A histidine from a zinc-binding motif sat on a loop at one end of this site, with a short strand and more loops nearby. It belonged to the target, a bacterial archaemetzincin, and facing it was a 65-residue minibinder. Every structure and binding effect here was computed, not measured.

Target sequence: MIALVPVGEIEANILEYLKDSLKVRLAREVVIESELDVPGSAYNPKRNQYYATPIVKSISDSVNGYDKVLGVIDSDLWVPGLNFIFGEAEGIRGKTGIISLSRLRQEFYGLPPDTNLFYERALKEAVHELGHLYGLLHCANPGCVMHFSNSLRDTDYKDSKFCPECVRKLQLQE

Starting binder: QKTLEEKEEEFIEIAKKRGMNEETARALFRYAERYYDPSAFKDIEEFFNFLLREFGGQLEFEVSQ

The predicted pose of the binder on its target:
């Protein structure tokens, strides 16, 4: 069973979309958990970003009783060495990951809203981080959801599905 | 074969020669090894060069020219 955990206020429609879509993509039950506060201690005011790693740890410490836990935050994330990230996992076969919705919206770039594109991008990032938690590394196939995205162009190009090789890797782990 | 810790220290030394400070290099290695297998590369320098290409403009710092 997978928990979706809102970190701060998250629009109900995107949470329901992810819940229903992840159930299909991962063949796992998904539930939406109670909202957690955004940890103010993770905020960097010069960047207007949150350091992702301590947030992931905080979620992992607070949410129990699930196989996997995915935080959903609508604030921009970074880790040392990178200007931003779309998400983070506690490592391969870890319990907890996080995705950020902020950069997935057209509005972040000053462009007109596109709800379908936003939902599709969010699903790709959610499947990607959960793939790590279920044991997958990054994939070299640019059409695979496990391919690393350094920009939205990469995200928009890839599918929301695992490629056959990644499916095989997941089945070997079962 | 080298341990993950030995690979990390070698990565840091390579990154420092390219202008990255040790704290940033360590954080980058630890982030990247969650998602890539360093042992799948010929050596740690090849791994470092791959990450520069893979992360591209997402990298926070400028690598020495």
């Amino acid at each position: 069973m997978i928990a979706l955990v809102p970190v701060g206020e998250i629009e109900a429609n995107i949470l329901e979309y992810l819940k229903d879509s992840l159930k299909v993509r991962l063949a796992r039950e998904v539930v939406i958990e109670s909202e957690l506060d955004v940890p103010g201690s993770a905020y960097n005011p010069k960047r207007n970003q949150y350091y992702a790693t301590p947030i992931v740890k905080s979620i992992s410490d607070s949410v129990n009783g699930y196989d996997k836990v995915l935080g959903v935050i609508d604030s921009d994330l970074w880790v040392p060495g990178l200007n931003f990230i779309f998400g983070e996992a506690e490592g391969i076969r870890g319990k907890t990951g996080i995705i950020s919705l902020s950069r997935l919206r057209q509005e972040f770039y000053g462009l007109p809203p596109d709800t379908n594109l936003f939902y599709e991008r969010a699903l790709k990032e959610a499947v990607h981080e959960l793939g790590h938690l279920y044991g997958l590394l990054h994939c070299a196939n640019p059409g695979c959801v496990m391919h690393f995205s350094n920009s939205l162009r990469d995200t928009d190009y890839k599918d929301s599905k695992f490629c056959p090789e990644c499916v095989r890797k997941l089945q070997l782990q079962e | 074969q080298k341990t993950l810790e030995e690979k990390e220290e070698e990565f840091i030394e390579i990154a420092k020669k390219r202008g990255m400070n040790e704290e940033t290099a360590r954080a980058l290695f630890r982030y990247a090894e969650r998602y890539y297998d360093p042992s799948a590369f010929k050596d740690i320098e090849e791994f470092f060069n791959f990450l520069l290409r893979e992360f591209g403009g997402q990298l926070e710092f400028e690598v020495s020219q």

The binder's second helix lay along the target from Pro80 to that histidine, His138, while its tail ran past the target's Asn83 and Phe148. Each mutant was made from, and compared with, the best binder so far, the incumbent.

## Mutant 1: Tyr35 and Leu59

If I had to sum up the prediction for Tyr35→Lys with Leu59→Pro in a word, it'd be worse. Tyr35 had rested against the target's His132 and His138 and hydrogen-bonded to its Ala89 backbone, while Leu59's backbone bonded to the target's Asn83. The mutant had no reliable placement; either the lost ring or proline's constrained backbone could have been responsible.

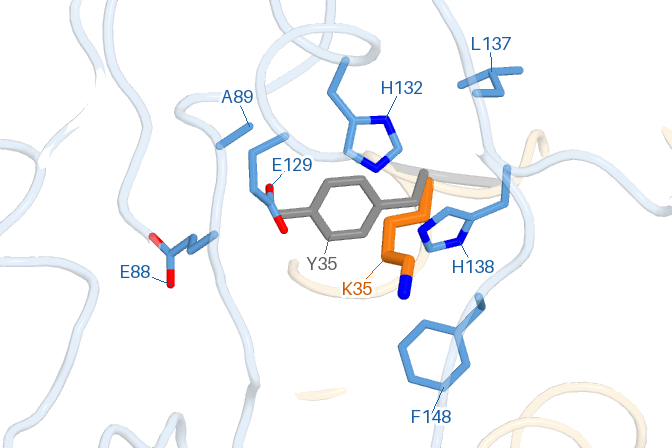
Tyr35→Lys overlaid on the earlier pose near the target's His132 and His138, with the old side chain gray, the new orange and target residues blue. These views use one predicted model apiece and draw its polar contacts as dashes; the text counts only contacts that most of the models share.

## Mutant 2: Arg34 and Gly57

I'd call Arg34→Lys with Gly57→Asp a predicted winner for binding, and it became the incumbent. Lysine kept the salt bridge to the target's Glu88 and added packing on its Glu90. Asp57 preserved a backbone bond to the target's Asn83, and the binder's Gly57 neighbour Gln58 gained another. Neither mutation could claim sole credit.

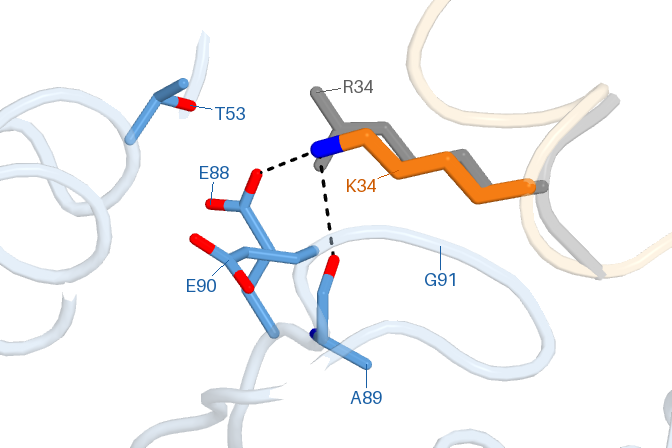
Arg34→Lys beside the target's Glu88, Ala89 and Glu90.

## Mutant 3: Phe55

Here Phe55→Ala lowered predicted binding. The ring had packed against the target's Leu82 and Phe148, and without it the pose became uncertain. In this setting, a methyl group probably left too much of that hydrophobic patch uncovered.

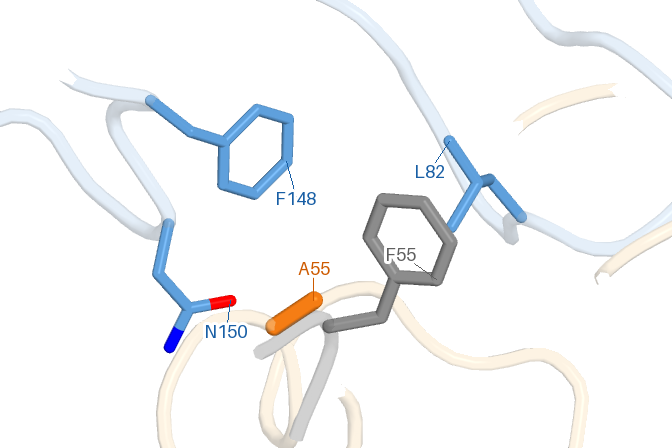
Phe55→Ala near the target's Leu82 and Phe148.

## Mutant 4: Glu54 and Phe55

Glu54→Leu with Phe55→Leu strongly disfavored binding in the prediction. Both original residues had touched the target's Phe148, and Glu54's backbone had bonded to its Asn150. The leucines yielded no dependable pose, suggesting that greasiness alone was not enough.

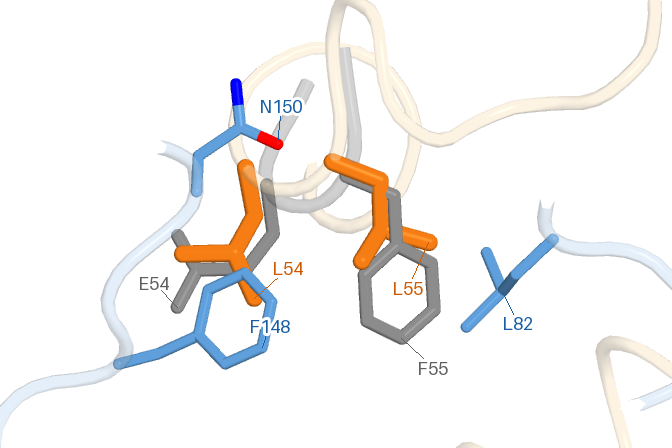
Glu54→Leu and Phe55→Leu by the target's Leu82, Phe148 and Asn150.

## Mutant 5: Tyr31 and Leu59

For Tyr31→His with Leu59→Ile, my one-word summary of the prediction would be worse. Tyr31 had nestled among the target's Val79, Leu82 and Ile85 and hydrogen-bonded to its Gly87 backbone. Shorter, more polar histidine may have suited that spot poorly, though the unresolved pose left isoleucine's role open.

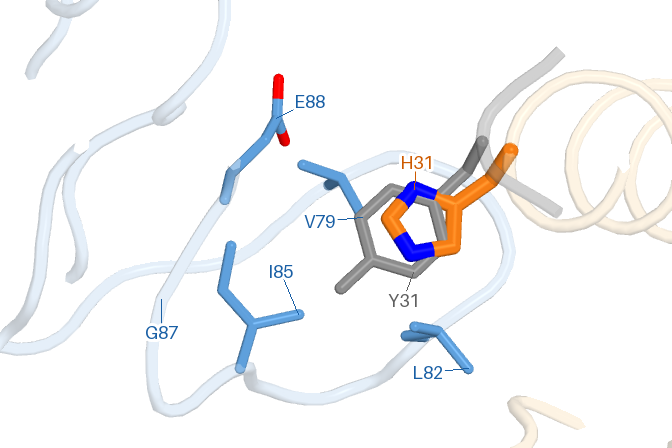
Tyr31→His among the target's Val79, Leu82, Ile85 and Gly87.

## Mutant 6: Phe55 and Glu60

I'd call Phe55→Ala with Glu60→Ile a heavy loser for predicted binding. Besides removing the ring, it took away the charge that paired Glu60 with the target's Arg47, and no trustworthy pose emerged. It fell further than Phe55→Ala alone, so isoleucine likely added to the damage.

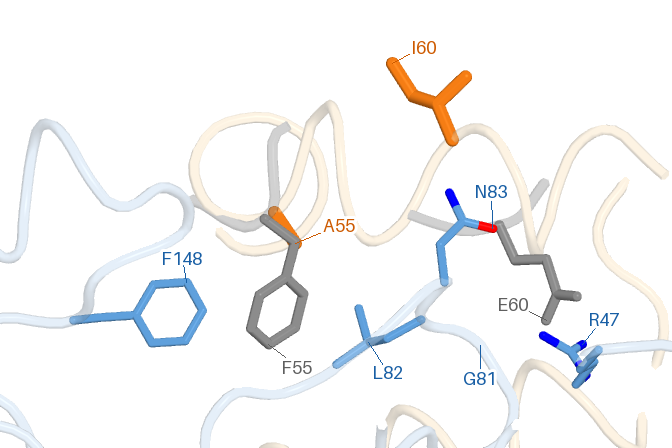
Phe55→Ala and Glu60→Ile overlaid on the earlier pose, near the target's Arg47, Leu82 and Phe148.

## Mutant 7: Ala27 and Leu28

Here Ala27→Gly with Leu28→Ile raised predicted binding, and both were carried forward. Glycine only grazed the target's Pro80, where alanine had packed, and position 28 shifted from the target's Leu82 to its Gly81. The binder's Lys34 also lost its bond to the target's Ala89. These contacts did not explain the gain.

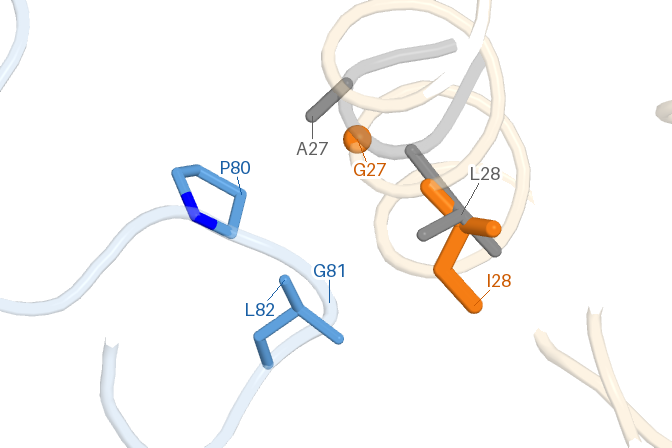
Ala27→Gly and Leu28→Ile along the target's Pro80, Gly81 and Leu82.

## Mutant 8: Gly56 and Glu60

Gly56→Pro with Glu60→Thr weighed heavily against modelled binding. Proline settled on the target's Asn150, which glycine had hardly reached, and the binder's Asp57 gained bonds there. Threonine kept the backbone bond to the target's Gly81 but lost the salt bridge to its Arg47 and the packing on its Leu82 and Asn83. Those losses may have outweighed the gains.

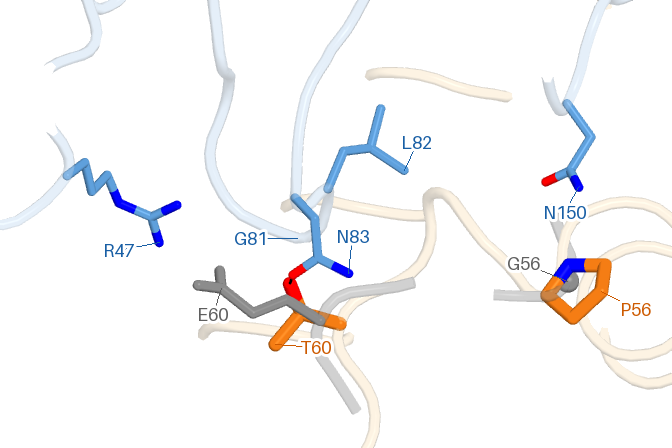
Gly56→Pro and Glu60→Thr with the target's Arg47, Gly81 and Asn150.

## Mutant 9: Tyr35 and Tyr36

Summed up in a word, Tyr35→Ser with Tyr36→His was neutral for predicted binding, so the incumbent stayed. Serine gave up the bond to the target's Ala89 but still touched its His132 and kept the backbone bond to its His138. The binder's His36 met that histidine much as tyrosine had. Apparently neither tyrosine was essential.

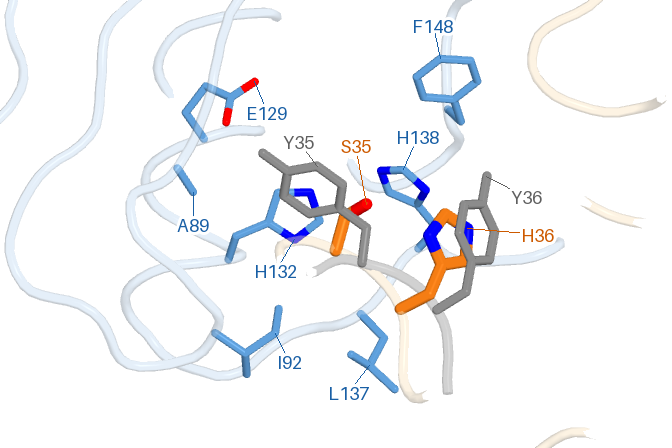
Tyr35→Ser and Tyr36→His near the target's His132 and His138.

## Mutant 10: Gly27 and Tyr35

I'd rate Gly27→Leu with Tyr35→Phe a big loser for computed binding. No convincing pose remained. Phenylalanine lacked the hydroxyl to bond with the target's Ala89, but serine had managed without that bond. Leucine may have crowded the target's Pro80, or a wholly nonpolar ring may have sat badly by its histidines.

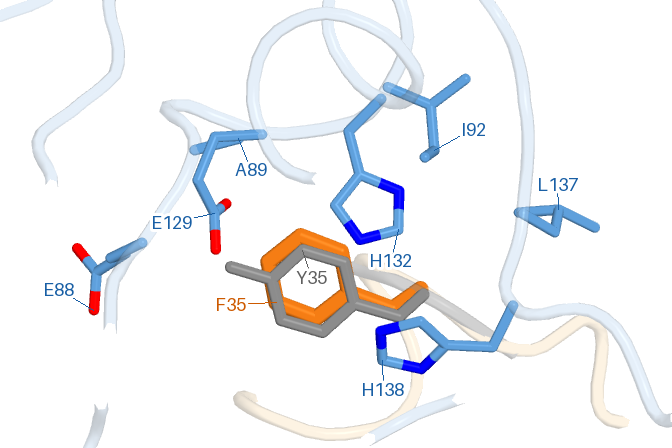
Tyr35→Phe near the target's Ala89, His132 and His138.

## Mutant 11: Tyr35 and Phe55

Here Tyr35→Met with Phe55→Thr sharply lowered expected binding. The mutations removed one ring from the target's His132 and His138 and another from its Leu82 and Phe148, leaving the placement in doubt. Disturbing both patches at once was perhaps too much.

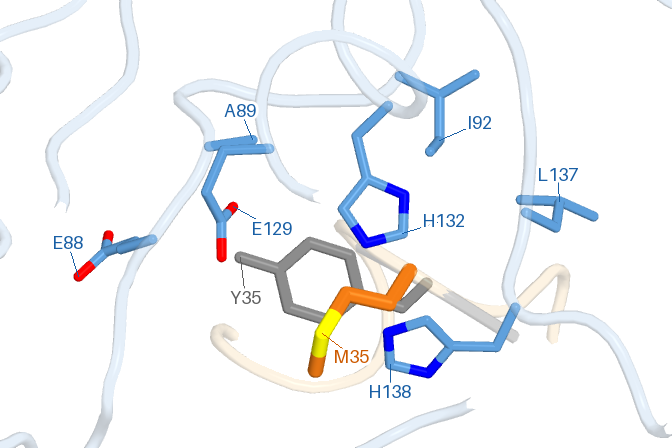
Tyr35→Met beside the target's Glu129, His132 and His138.

## Mutant 12: Gly27 and Glu60

Gly27→Ala with Glu60→Ser had a neutral influence on predicted binding and was not kept. Alanine restored packing on the target's Pro80, while the binder's Tyr31 lost its bond to the target's Gly87. Serine dropped the salt bridge to the target's Arg47 but held on to its Gly81 and Leu82. The charge thus looked dispensable here; the β-branched shape of isoleucine and threonine may have been their real problem.

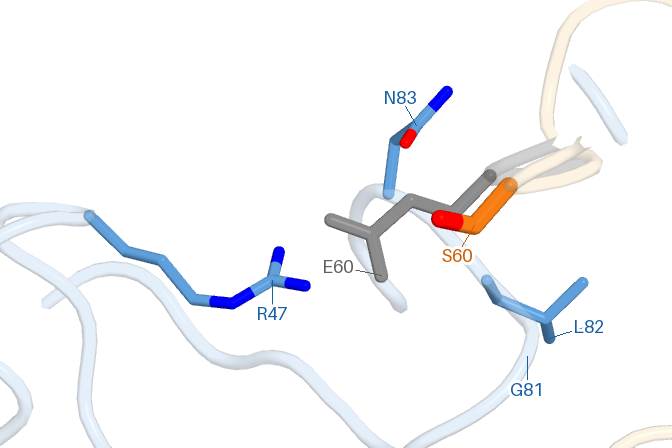
Glu60→Ser by the target's Arg47, Gly81 and Leu82.

## Mutant 13: Tyr31 and Gln58

My word for Tyr31→His with Gln58→Arg, as modelled, would be worse. Histidine found a hydrogen bond to the target's Glu88 but let go of its Ile85 and Gly87. Arginine reached the backbone of the target's Ser149 and Asn150 but lost glutamine's packing on its Leu82 and Phe148. The new polar contacts seemingly did not repay the lost packing.

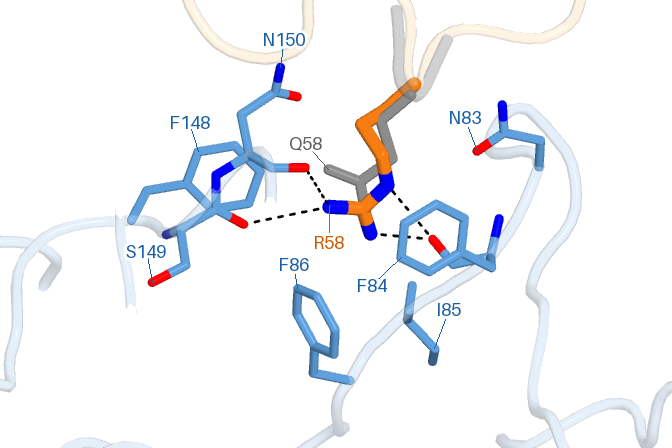
Gln58→Arg among the target's Phe84, Phe148, Ser149 and Asn150.

## Mutant 14: Phe55 and Gly56

I'd call Phe55→Ala with Gly56→Pro a winner for predicted binding, and it took over as incumbent. Alanine lost the target's Leu82 but still touched its Phe148. Proline packed on the target's Asn150, and the binder's Asp57 again bonded there. Both mutations had appeared in losing mutants, so context mattered: proline may have stiffened the tail into a shape that relied less on the ring, with Glu60 intact this time.

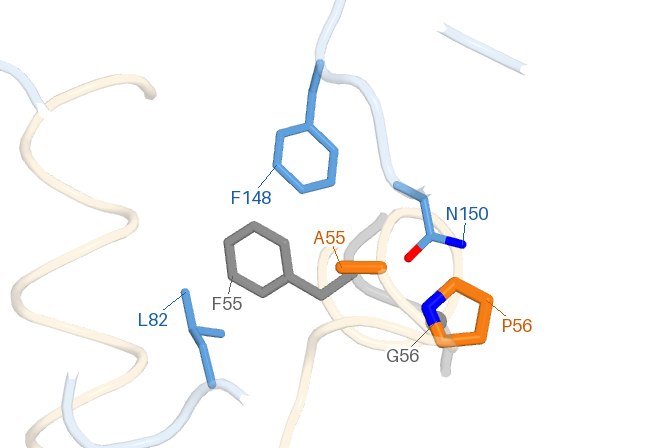
Phe55→Ala and Gly56→Pro against the target's Leu82, Phe148 and Asn150.

## Mutant 15: Pro56 and Leu59

Here Pro56→Ser with Leu59→Tyr cut predicted binding steeply. Serine scarcely reached the target's Asn150. Tyrosine packed on the target's Leu82 and Phe148, but position 59's backbone bond to its Asn83 disappeared. Covering the hydrophobic patch apparently could not make up for loosening the tail's hold.

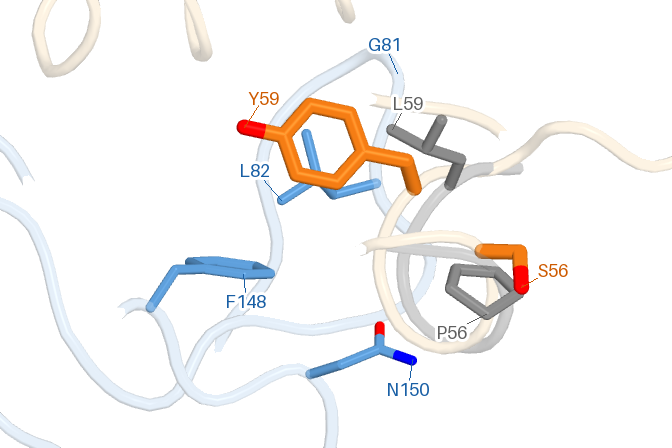
Pro56→Ser and Leu59→Tyr near the target's Leu82, Phe148 and Asn150.

## Mutant 16: Ala32

Ala32→Phe, in the binder's second helix, favored binding in the prediction and was kept. Alanine had made no lasting target contact, whereas phenylalanine packed on the target's Leu82 and Phe148. This lone mutation probably worked by refilling the space Phe55 had left, now from a firm helix.

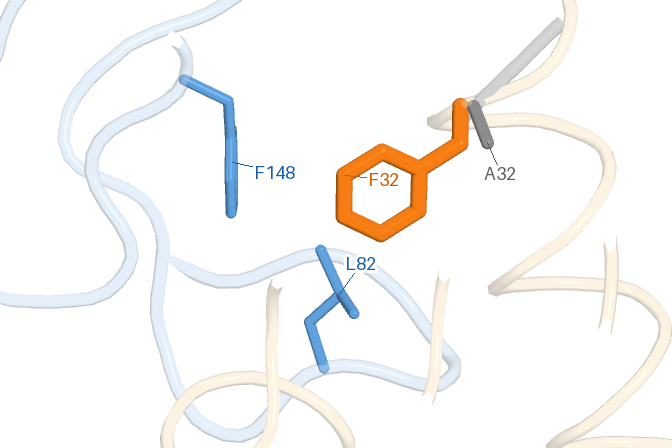
Ala32→Phe against the target's Leu82 and Phe148.

## What the target wanted

The best design was that last mutant, predicted to bind far better than the start, with a confidently modelled interface. It carried Ala27→Gly, Leu28→Ile, Ala32→Phe, Arg34→Lys, Phe55→Ala, Gly56→Pro and Gly57→Asp.

Final binder: QKTLEEKEEEFIEIAKKRGMNEETARGIFRYFEKYYDPSAFKDIEEFFNFLLREAPDQLEFEVSQ

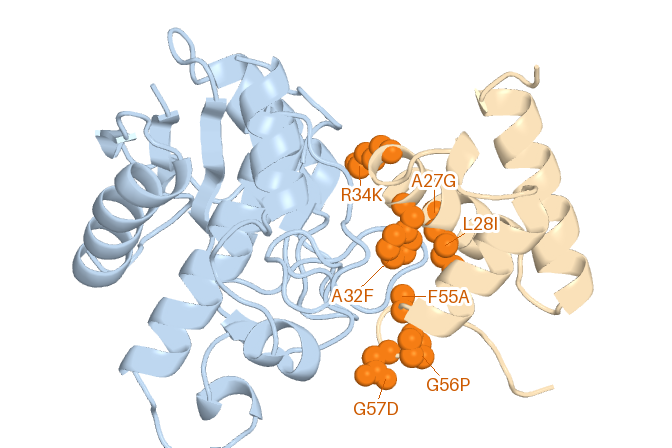
The final complex, with the target pale blue, the binder pale orange and side chains that differ from the start as orange spheres.

On the binder's helix, the predictions favored Phe32 over the target's Leu82 and Phe148, Tyr31 beside its Val79 and Ile85, and a positive charge at 34 facing its Glu88. Small residues suited position 27. Near the target's histidines, the binder's Tyr35 and Tyr36 served well, and serine with histidine did about as well.

In the binder's tail, they favored Pro56 and Asp57 at the target's Asn150, with Gln58 and Leu59 holding backbone bonds to its Asn83. Position 60 suited glutamate, opposite the target's Arg47, and tolerated serine.

They disfavored removing Phe55 without Pro56 alongside. Other things to avoid, though tested only in pairs, were histidine at 31, β-branched residues at 60, leucine at 27, lysine, phenylalanine or methionine at 35, and replacing Leu59.